# Tuning a nanobody against the YwpF-like protein of Priestia koreensis

The chemical problem at this site was to cover greasy side chains that lay among charged ones. On the YwpF-like protein from Priestia koreensis, a helix presented leucines beside glutamates and a lysine, next to strands carrying valine, asparagine and histidine. Burying the nonpolar groups would release ordered water, but burying a charge without a partner would carry a cost. Every structure and binding outcome here was computed, and none was measured in an assay.

Target sequence: MKTFKLVALTVVVGEENENRHPIELLDGLIINQEDGENHWTIEALVESKYVELFQELDQEKQPFTIQATITKSSNDPATFKVSVAKITVFEHTVSILLDGILLARKLSIAETILEDLISRGLEGEQLLEHFKERIHYKTIPHSK

Starting nanobody: EVQLVESGGGLVQAGGSLRLSCVASGIIVERVIMAWYRQPPGNERDWVATIFSRTPIYADSVKGRFTVSRDNAKNTLYLQMNSLEPEDTATYYCWDMRRNIWGQGTLVTVSS

Co-folded model of the target and the binder:
Amino acid sequence: MKTFKLVALTVVVGEENENRHPIELLDGLIINQEDGENHWTIEALVESKYVELFQELDQEKQPFTIQATITKSSNDPATFKVSVAKITVFEHTVSILLDGILLARKLSIAETILEDLISRGLEGEQLLEHFKERIHYKTIPHSK
Amino acid sequence: EVQLVESGGGLVQAGGSLRLSCVASGIIVERVIMAWYRQPPGNERDWVATIFSRTPIYADSVKGRFTVSRDNAKNTLYLQMNSLEPEDTATYYCWDMRRNIWGQGTLVTVSS
């Protein structure tokens, strides 16, 4: 088992996770079970106003998708498919325990560009030149 | 069939107020998680507020200015927007979370 700081938690909906509902954390932990089955456990401490949201997400025991930022706020979020394992209500706070699996991350824009250029046979200086050009193009706003 | 219909958008001067309505059919708004989102011109949809049972929750950018409420007799969700700023200009949508169903939206334009 490896335990990490859960810095941010977001419930996501839609095929491309386009609809995001942030969850305001009081505290949080995320645990890699390291069981060879890609099992993770997420514990979120939240204000009691969140209890009904997670009770609704737990309805029918349907799994749902979340994004979690782990360790540092600057890290890219990881995507998990989870279900509610336990809700523990205290006086003013609620502990939400989620169990699930880490989903494969999509390649970053840079990684996608690099894979494409390598697949076309570019090497050395040509690879670097085309990579810089492609990255510059992607960072300039343009029509959808 | 579930339908959500937003209304109440329009042109308003900075500092003004508007109340948006979302009339629902095919669901009971009291029994579901409903949310308001907005899409500024040329941008992605942003979360504004969510209401379940008792206590709404709000995005930081609208806390203290916007209020979500329900009229269960009319099966209607409201968004009261006060102290409007030009940055609040967007198309506003209501959303049924469980069914992932959106209304058609209502445009709010805040002029300086």

Numbering runs sequentially along each chain, without an antibody scheme. At the start, the nanobody's CDR loops met the target's helix from Lys49 to Leu57, while its framework and CDR3 reached the target's strand residues Val13 and Asn19 to Pro22. Each mutant was compared with the working design, meaning the best so far. All swaps were in the binder.

## 1. I33M

Set against the starting design, the I33M mutant was predicted to bind far more weakly. The binder's Ile33, in CDR1, had rested on the target's Leu53 and Glu56, whereas the mutant could not be placed reliably. Methionine is also nonpolar, though longer and more flexible, and the contacts did not explain its failure in this background.

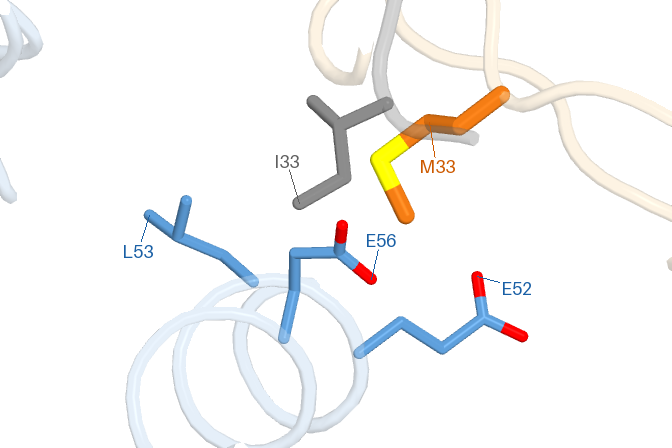
I33M beside target Glu52, Leu53 and Glu56, with the old side chain gray, the new one orange and target residues blue. In every panel, a dashed line is a polar contact in that particular model; only those that persist from model to model count as bonds in the text.

## 2. I57L+M97F

With I57L+M97F present, the predicted hold on the target tightened. In CDR2, the binder's Leu57 met target Lys49 and Tyr50, just as isoleucine had. In CDR3, Phe97 kept methionine's contacts with target Leu53 and Leu57 and added Val13 and Glu56. The ring plausibly covered more nonpolar surface, though the swaps were not tested separately. Both entered the working design.

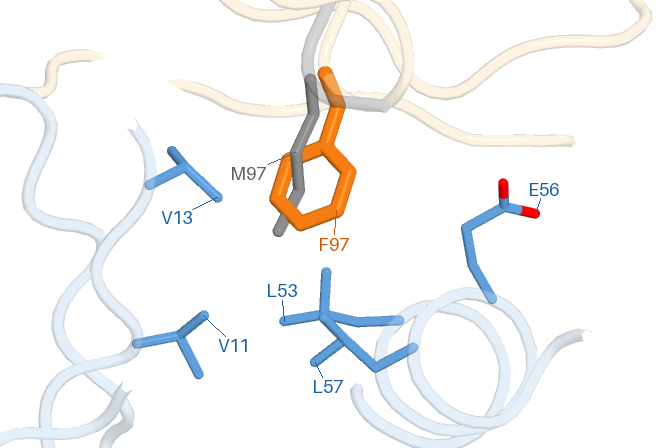
M97F with target Val11, Val13, Leu53, Glu56 and Leu57.

## 3. F97L

As for F97L, predicted binding suffered badly. The binder's Phe97 had spanned from target Val13 on the strand to Leu53, Glu56 and Leu57 on the helix, and leucine left no dependable binding geometry. Being hydrophobic was apparently not enough, perhaps because leucine has less reach.

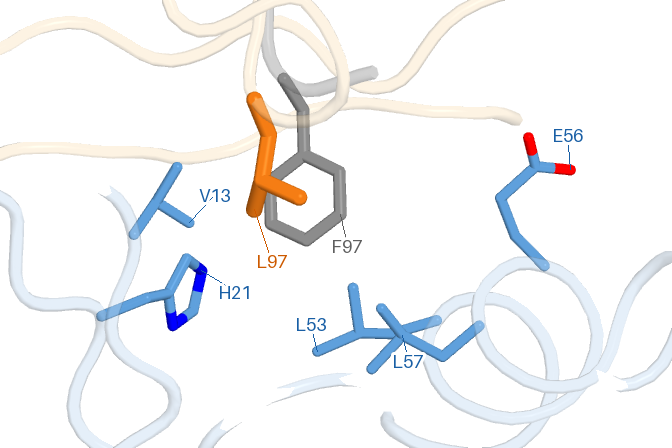
F97L with target Val13, His21, Leu53, Glu56 and Leu57.

## 4. I33W

Carrying I33W, the nanobody was expected to bind much less readily. The model no longer settled on a complex once tryptophan replaced the isoleucine lying against target Leu53 and Glu56. A broad, rigid indole may have been too bulky so close to the helix.

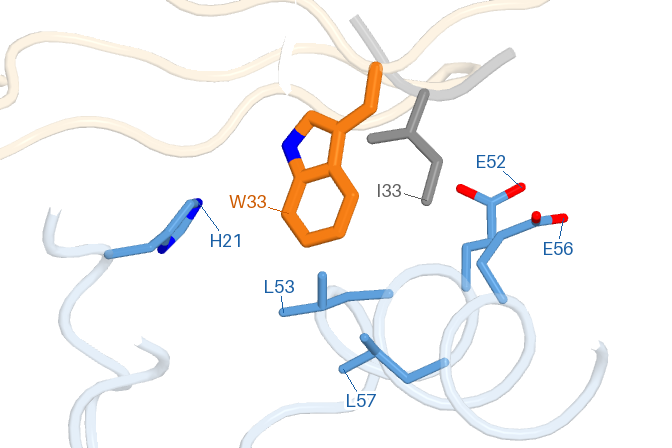
I33W with target His21, Glu52, Leu53, Glu56 and Leu57.

## 5. F52A

Compared with the working design, F52A proved superior in predicted binding. In CDR2, the binder's Phe52 had touched target Glu52 and Leu53, while alanine touched only Glu52. Losing the ring may have let the loop sit more comfortably, since the binder's Leu57 now reached target Leu53 as well. The swap was kept.

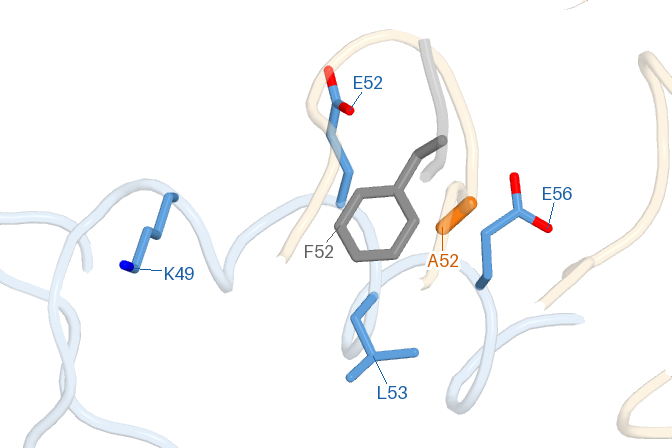
F52A with target Lys49, Glu52, Leu53 and Glu56.

## 6. F97T

Once F97T was introduced, the computed hold loosened sharply. In the updated working design, Phe97 lay against target Val11, Val13 and Leu57, all nonpolar. Threonine gave no trustworthy placement, probably because it was too short to fill that space and brought a hydroxyl to a greasy patch.

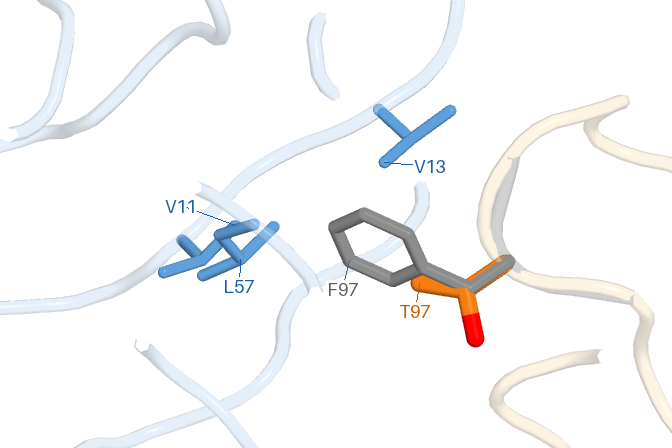
F97T, laid onto the earlier design's pose, with target Val11, Val13 and Leu57.

## 7. L57D

In the case of L57D, modelled binding fell steeply. The binder's Leu57 had nestled against target Lys49, Tyr50 and Leu53, and with aspartate the docking became uncertain. A nearby lysine might seem to invite an acid, but the likelier requirement was nonpolar contact with the lysine's hydrocarbon stem and its neighbours.

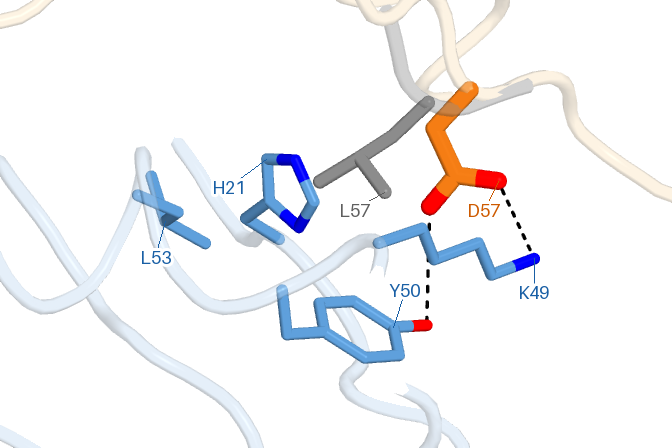
L57D with target His21, Lys49, Tyr50 and Leu53.

## 8. L57R+R98K

Given L57R+R98K, the binder was predicted to engage the target far less readily, and no convincing complex emerged. Arginine at binder position 57 would put a positive charge near target Lys49, where leucine had packed. Lysine at 98 replaced the CDR3 arginine that hydrogen-bonded to the backbone of target Leu57. Either swap could have done the damage.

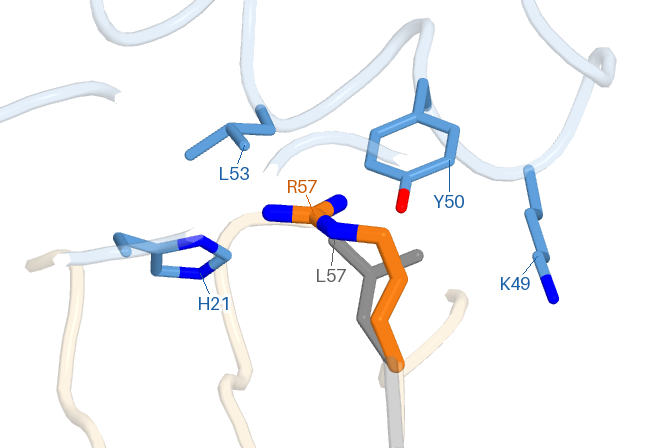
L57R, laid onto the earlier design's pose, with target His21, Lys49, Tyr50 and Leu53.

## 9. I33S+A52G

Next to the working design, I33S+A52G came out far inferior in predicted binding. The binder's Ile33 had covered target Leu53 and Glu56, and its Ala52 had touched target Glu52. The mutant's position on the target was unresolved. Both swaps removed nonpolar surface, and glycine may also have loosened CDR2, but their effects could not be separated.

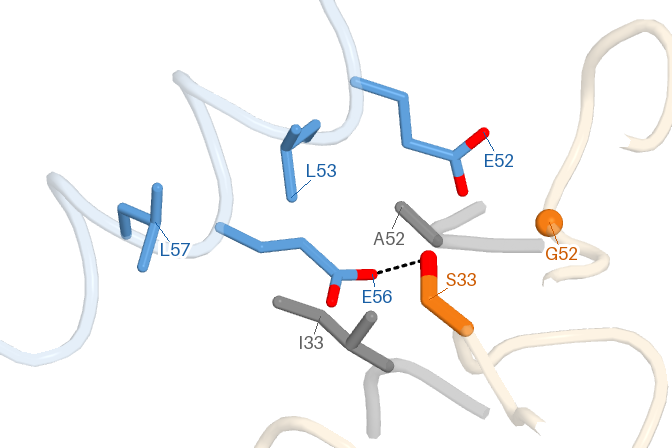
I33S+A52G with target Glu52, Leu53, Glu56 and Leu57.

## 10. L57F+F97M

With L57F+F97M in place, the expected grip weakened greatly. The binder's Phe57 kept leucine's partners, target Lys49, Tyr50 and Leu53. Met97, however, left target Val11, Val13 and Leu57 for His21. The binder's Ala52 gained contact with target Leu53, and its Ser53 backbone bonded to target Glu56, without compensating. Uncovering the nonpolar patch was a plausible cause, though the ring at 57 could have contributed.

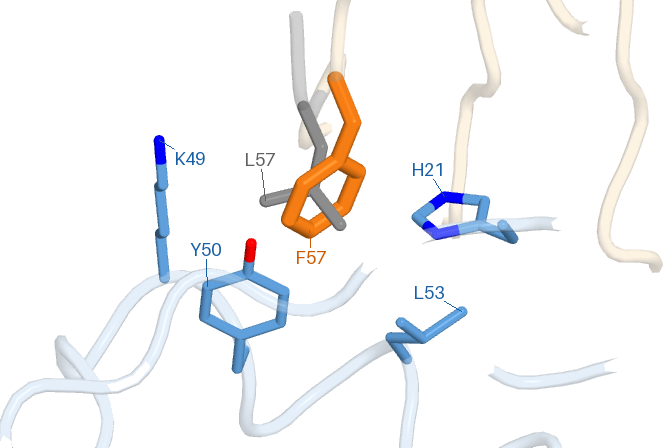
L57F with target His21, Lys49, Tyr50 and Leu53.

## 11. F97A+R98S

For F97A+R98S, predicted binding dropped heavily, and the model found no credible arrangement. These neighbouring CDR3 swaps removed the ring that covered target Val11, Val13 and Leu57, along with the arginine that bonded to that leucine's backbone. Such short replacements probably could not reach those partners, although the share of each was unknown.

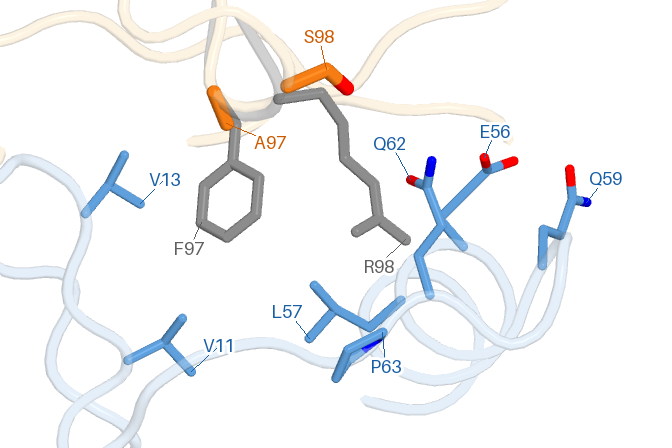
F97A+R98S, laid onto the earlier design's pose, with target Val11, Val13, Glu56, Leu57, Gln59, Gln62 and Pro63.

## 12. L57F+F97S

Bearing L57F+F97S, the nanobody was computed to bind much less readily. Neither the binder's contact from position 57 to target Lys49, Tyr50 and Leu53 nor its CDR3 contact with the nonpolar patch could be established. Phe57 had still allowed a defined complex alongside Met97, which suggested that small, polar Ser97 was the more disruptive partner.

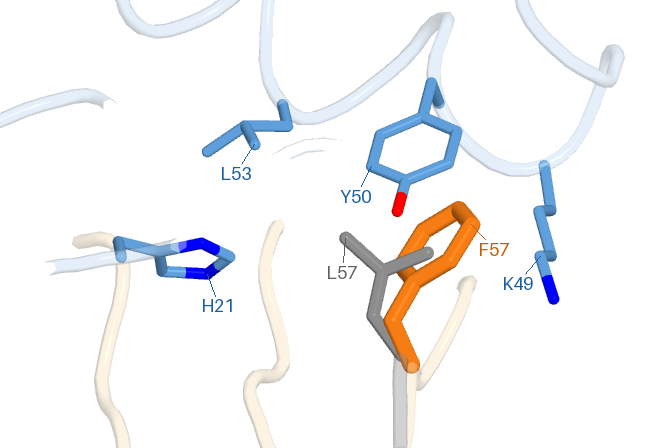
L57F, laid onto the earlier design's pose, with target His21, Lys49, Tyr50 and Leu53.

## 13. S53G+T55R

Weighed against the working design, S53G+T55R was inferior in predicted binding. In CDR2, Ser53 had leaned on target Glu52, which glycine only grazed. Arg55 kept Thr55's contact with target Lys49 and its backbone bond to Glu52, but traded the side-chain bond to that glutamate for one to the backbone of target Ser48. No salt bridge appeared, so the pair seemingly just weakened the hold on Glu52.

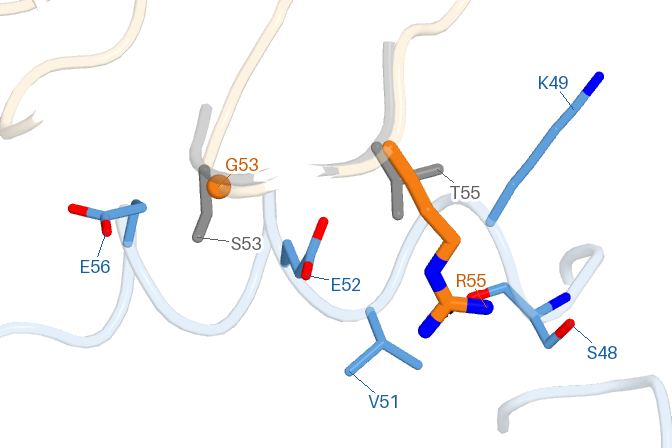
S53G+T55R with target Ser48, Lys49, Val51, Glu52 and Glu56.

## 14. T50N+T55N

When T50N+T55N was present, the modelled hold slackened severely, leaving no well-defined complex. The binder's Thr50 had packed against and hydrogen-bonded to target His21, while Thr55 had touched target Lys49 and bonded to Glu52. Asparagine can also form hydrogen bonds, but its different reach and lack of a methyl group may have spoiled either site.

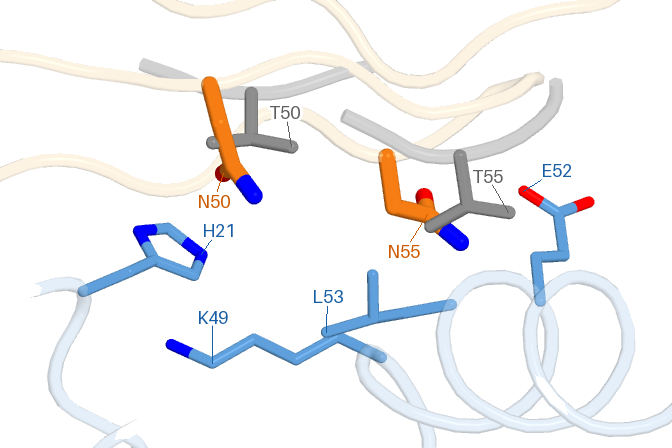
T50N+T55N with target His21, Lys49, Glu52 and Leu53.

## 15. I33M

On the question of I33M in the current working design, predicted binding improved. Met33 lay on target Leu53 and Glu56, as isoleucine had, so the contacts offered no clear explanation. The same swap had failed before I57L, M97F and F52A were adopted, suggesting that its value depended on its surroundings. Perhaps removing the binder's Phe52 had made room. Met33 was carried forward.

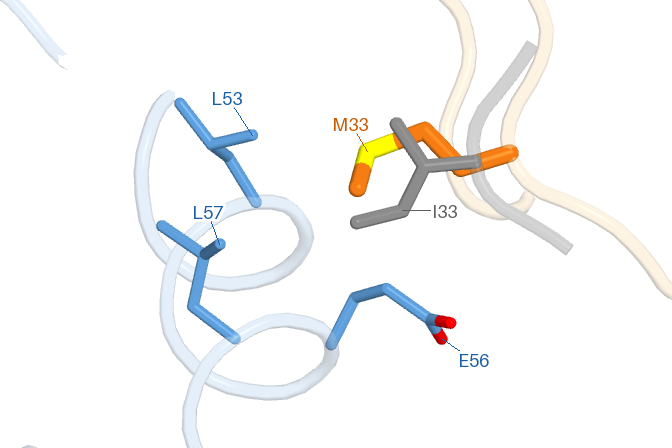
I33M with target Leu53, Glu56 and Leu57.

## 16. L57Y

Fitted with L57Y, the binder was predicted to bind far less readily. Tyrosine retained leucine's packing against target Lys49, Tyr50 and Leu53 and added hydrogen bonds to the Lys49 and Leu53 backbone. The binder's Thr55 also gained packing on target Glu52, and Arg98 touched target Leu57 and bonded to its backbone. These gains did not explain the loss, though a bulky ring with a buried hydroxyl may have fitted poorly.

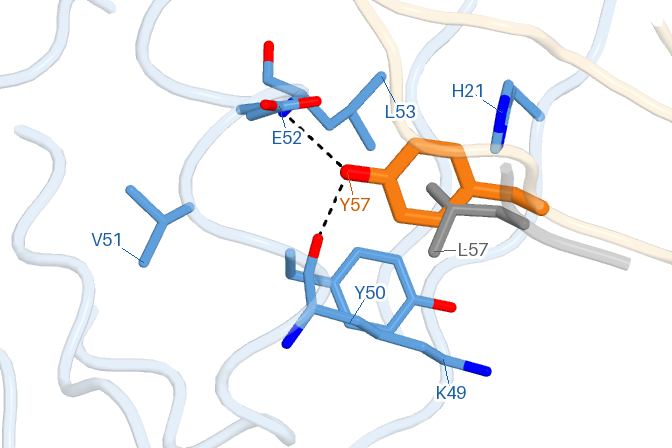
L57Y with target His21, Lys49, Tyr50, Val51, Glu52 and Leu53.

## 17. V32T+P56T

Set beside the working design, V32T+P56T showed superior predicted binding. Binder position 32, in CDR1, had no steady target contact before or after, and Thr56 in CDR2 only brushed target Lys49, where proline had made no lasting contact.

The main changes lay elsewhere. The binder's Met33 reached target Glu52, Thr55 bonded to the target's Lys49 backbone, and Phe97 gained target Leu53. Meanwhile, the binder's Ser53 stopped packing on target Glu52, and Phe97 and Asn100 left target Val13. The loops may have resettled toward the helix, though neither swap could be credited alone. Both were kept.

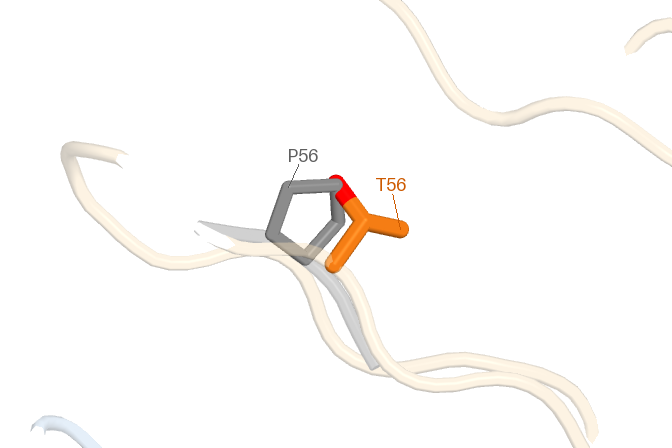
P56T, with no target residue close enough to be drawn.

## 18. T50E+R98H

With regard to T50E+R98H, computed binding suffered greatly, and the binder could not be positioned with confidence. Glutamate replaced the compact Thr50 that had packed against and bonded to target His21. Histidine, shorter and mostly neutral, replaced Arg98, which by then formed a salt bridge with target Glu56. Either loss could have accounted for the result.

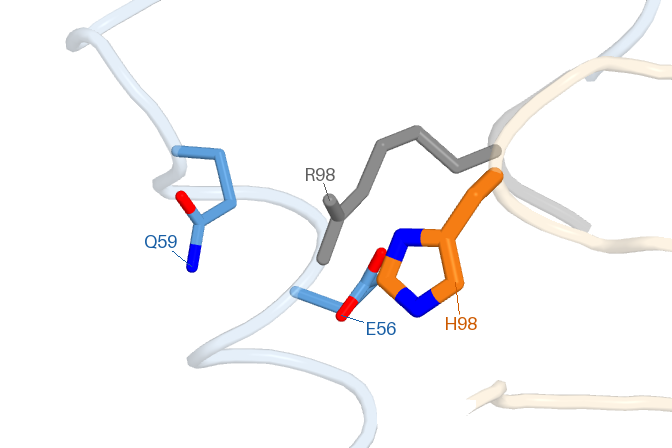
R98H, laid onto the earlier design's pose, with target Glu56 and Gln59.

## What the predictions favored

The best design combined V32T+I33M+F52A+P56T+I57L+M97F. It was predicted to bind far better than the start, with a confidently modelled interface.

Final nanobody: EVQLVESGGGLVQAGGSLRLSCVASGIIVERTMMAWYRQPPGNERDWVATIASRTTLYADSVKGRFTVSRDNAKNTLYLQMNSLEPEDTATYYCWDFRRNIWGQGTLVTVSS

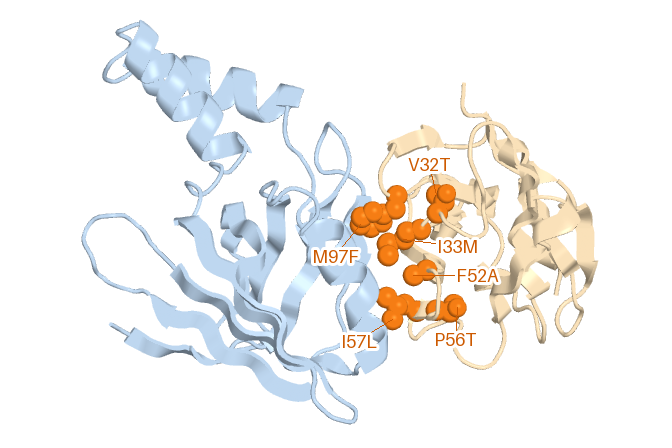
The whole final complex, with the target pale blue, the binder pale orange and side chains that differ from the start as orange spheres.

The predictions favored fitted nonpolar side chains around target Leu53. That meant phenylalanine at binder position 97, also covering target Glu56 and Leu57, and leucine at binder position 57, also meeting target Lys49 and Tyr50. Alanine beat phenylalanine at binder position 52, while methionine helped at 33 only after other swaps were in place.

Around that core, they favored keeping the binder's Thr50 for target His21, Thr55 for target Glu52 and Arg98 for target Glu56, although these were only ever changed in pairs. The binder's Tyr37, Trp47, Trp95 and Trp102 covered the target's strands, and its Lys63 paired with target Glu24, but none was varied.

The swaps to avoid, going by these predictions, were smaller or polar residues at binder position 97, charged or aromatic ones at 57, and tryptophan at 33. Side-chain size and context appeared to matter more than simply adding contacts.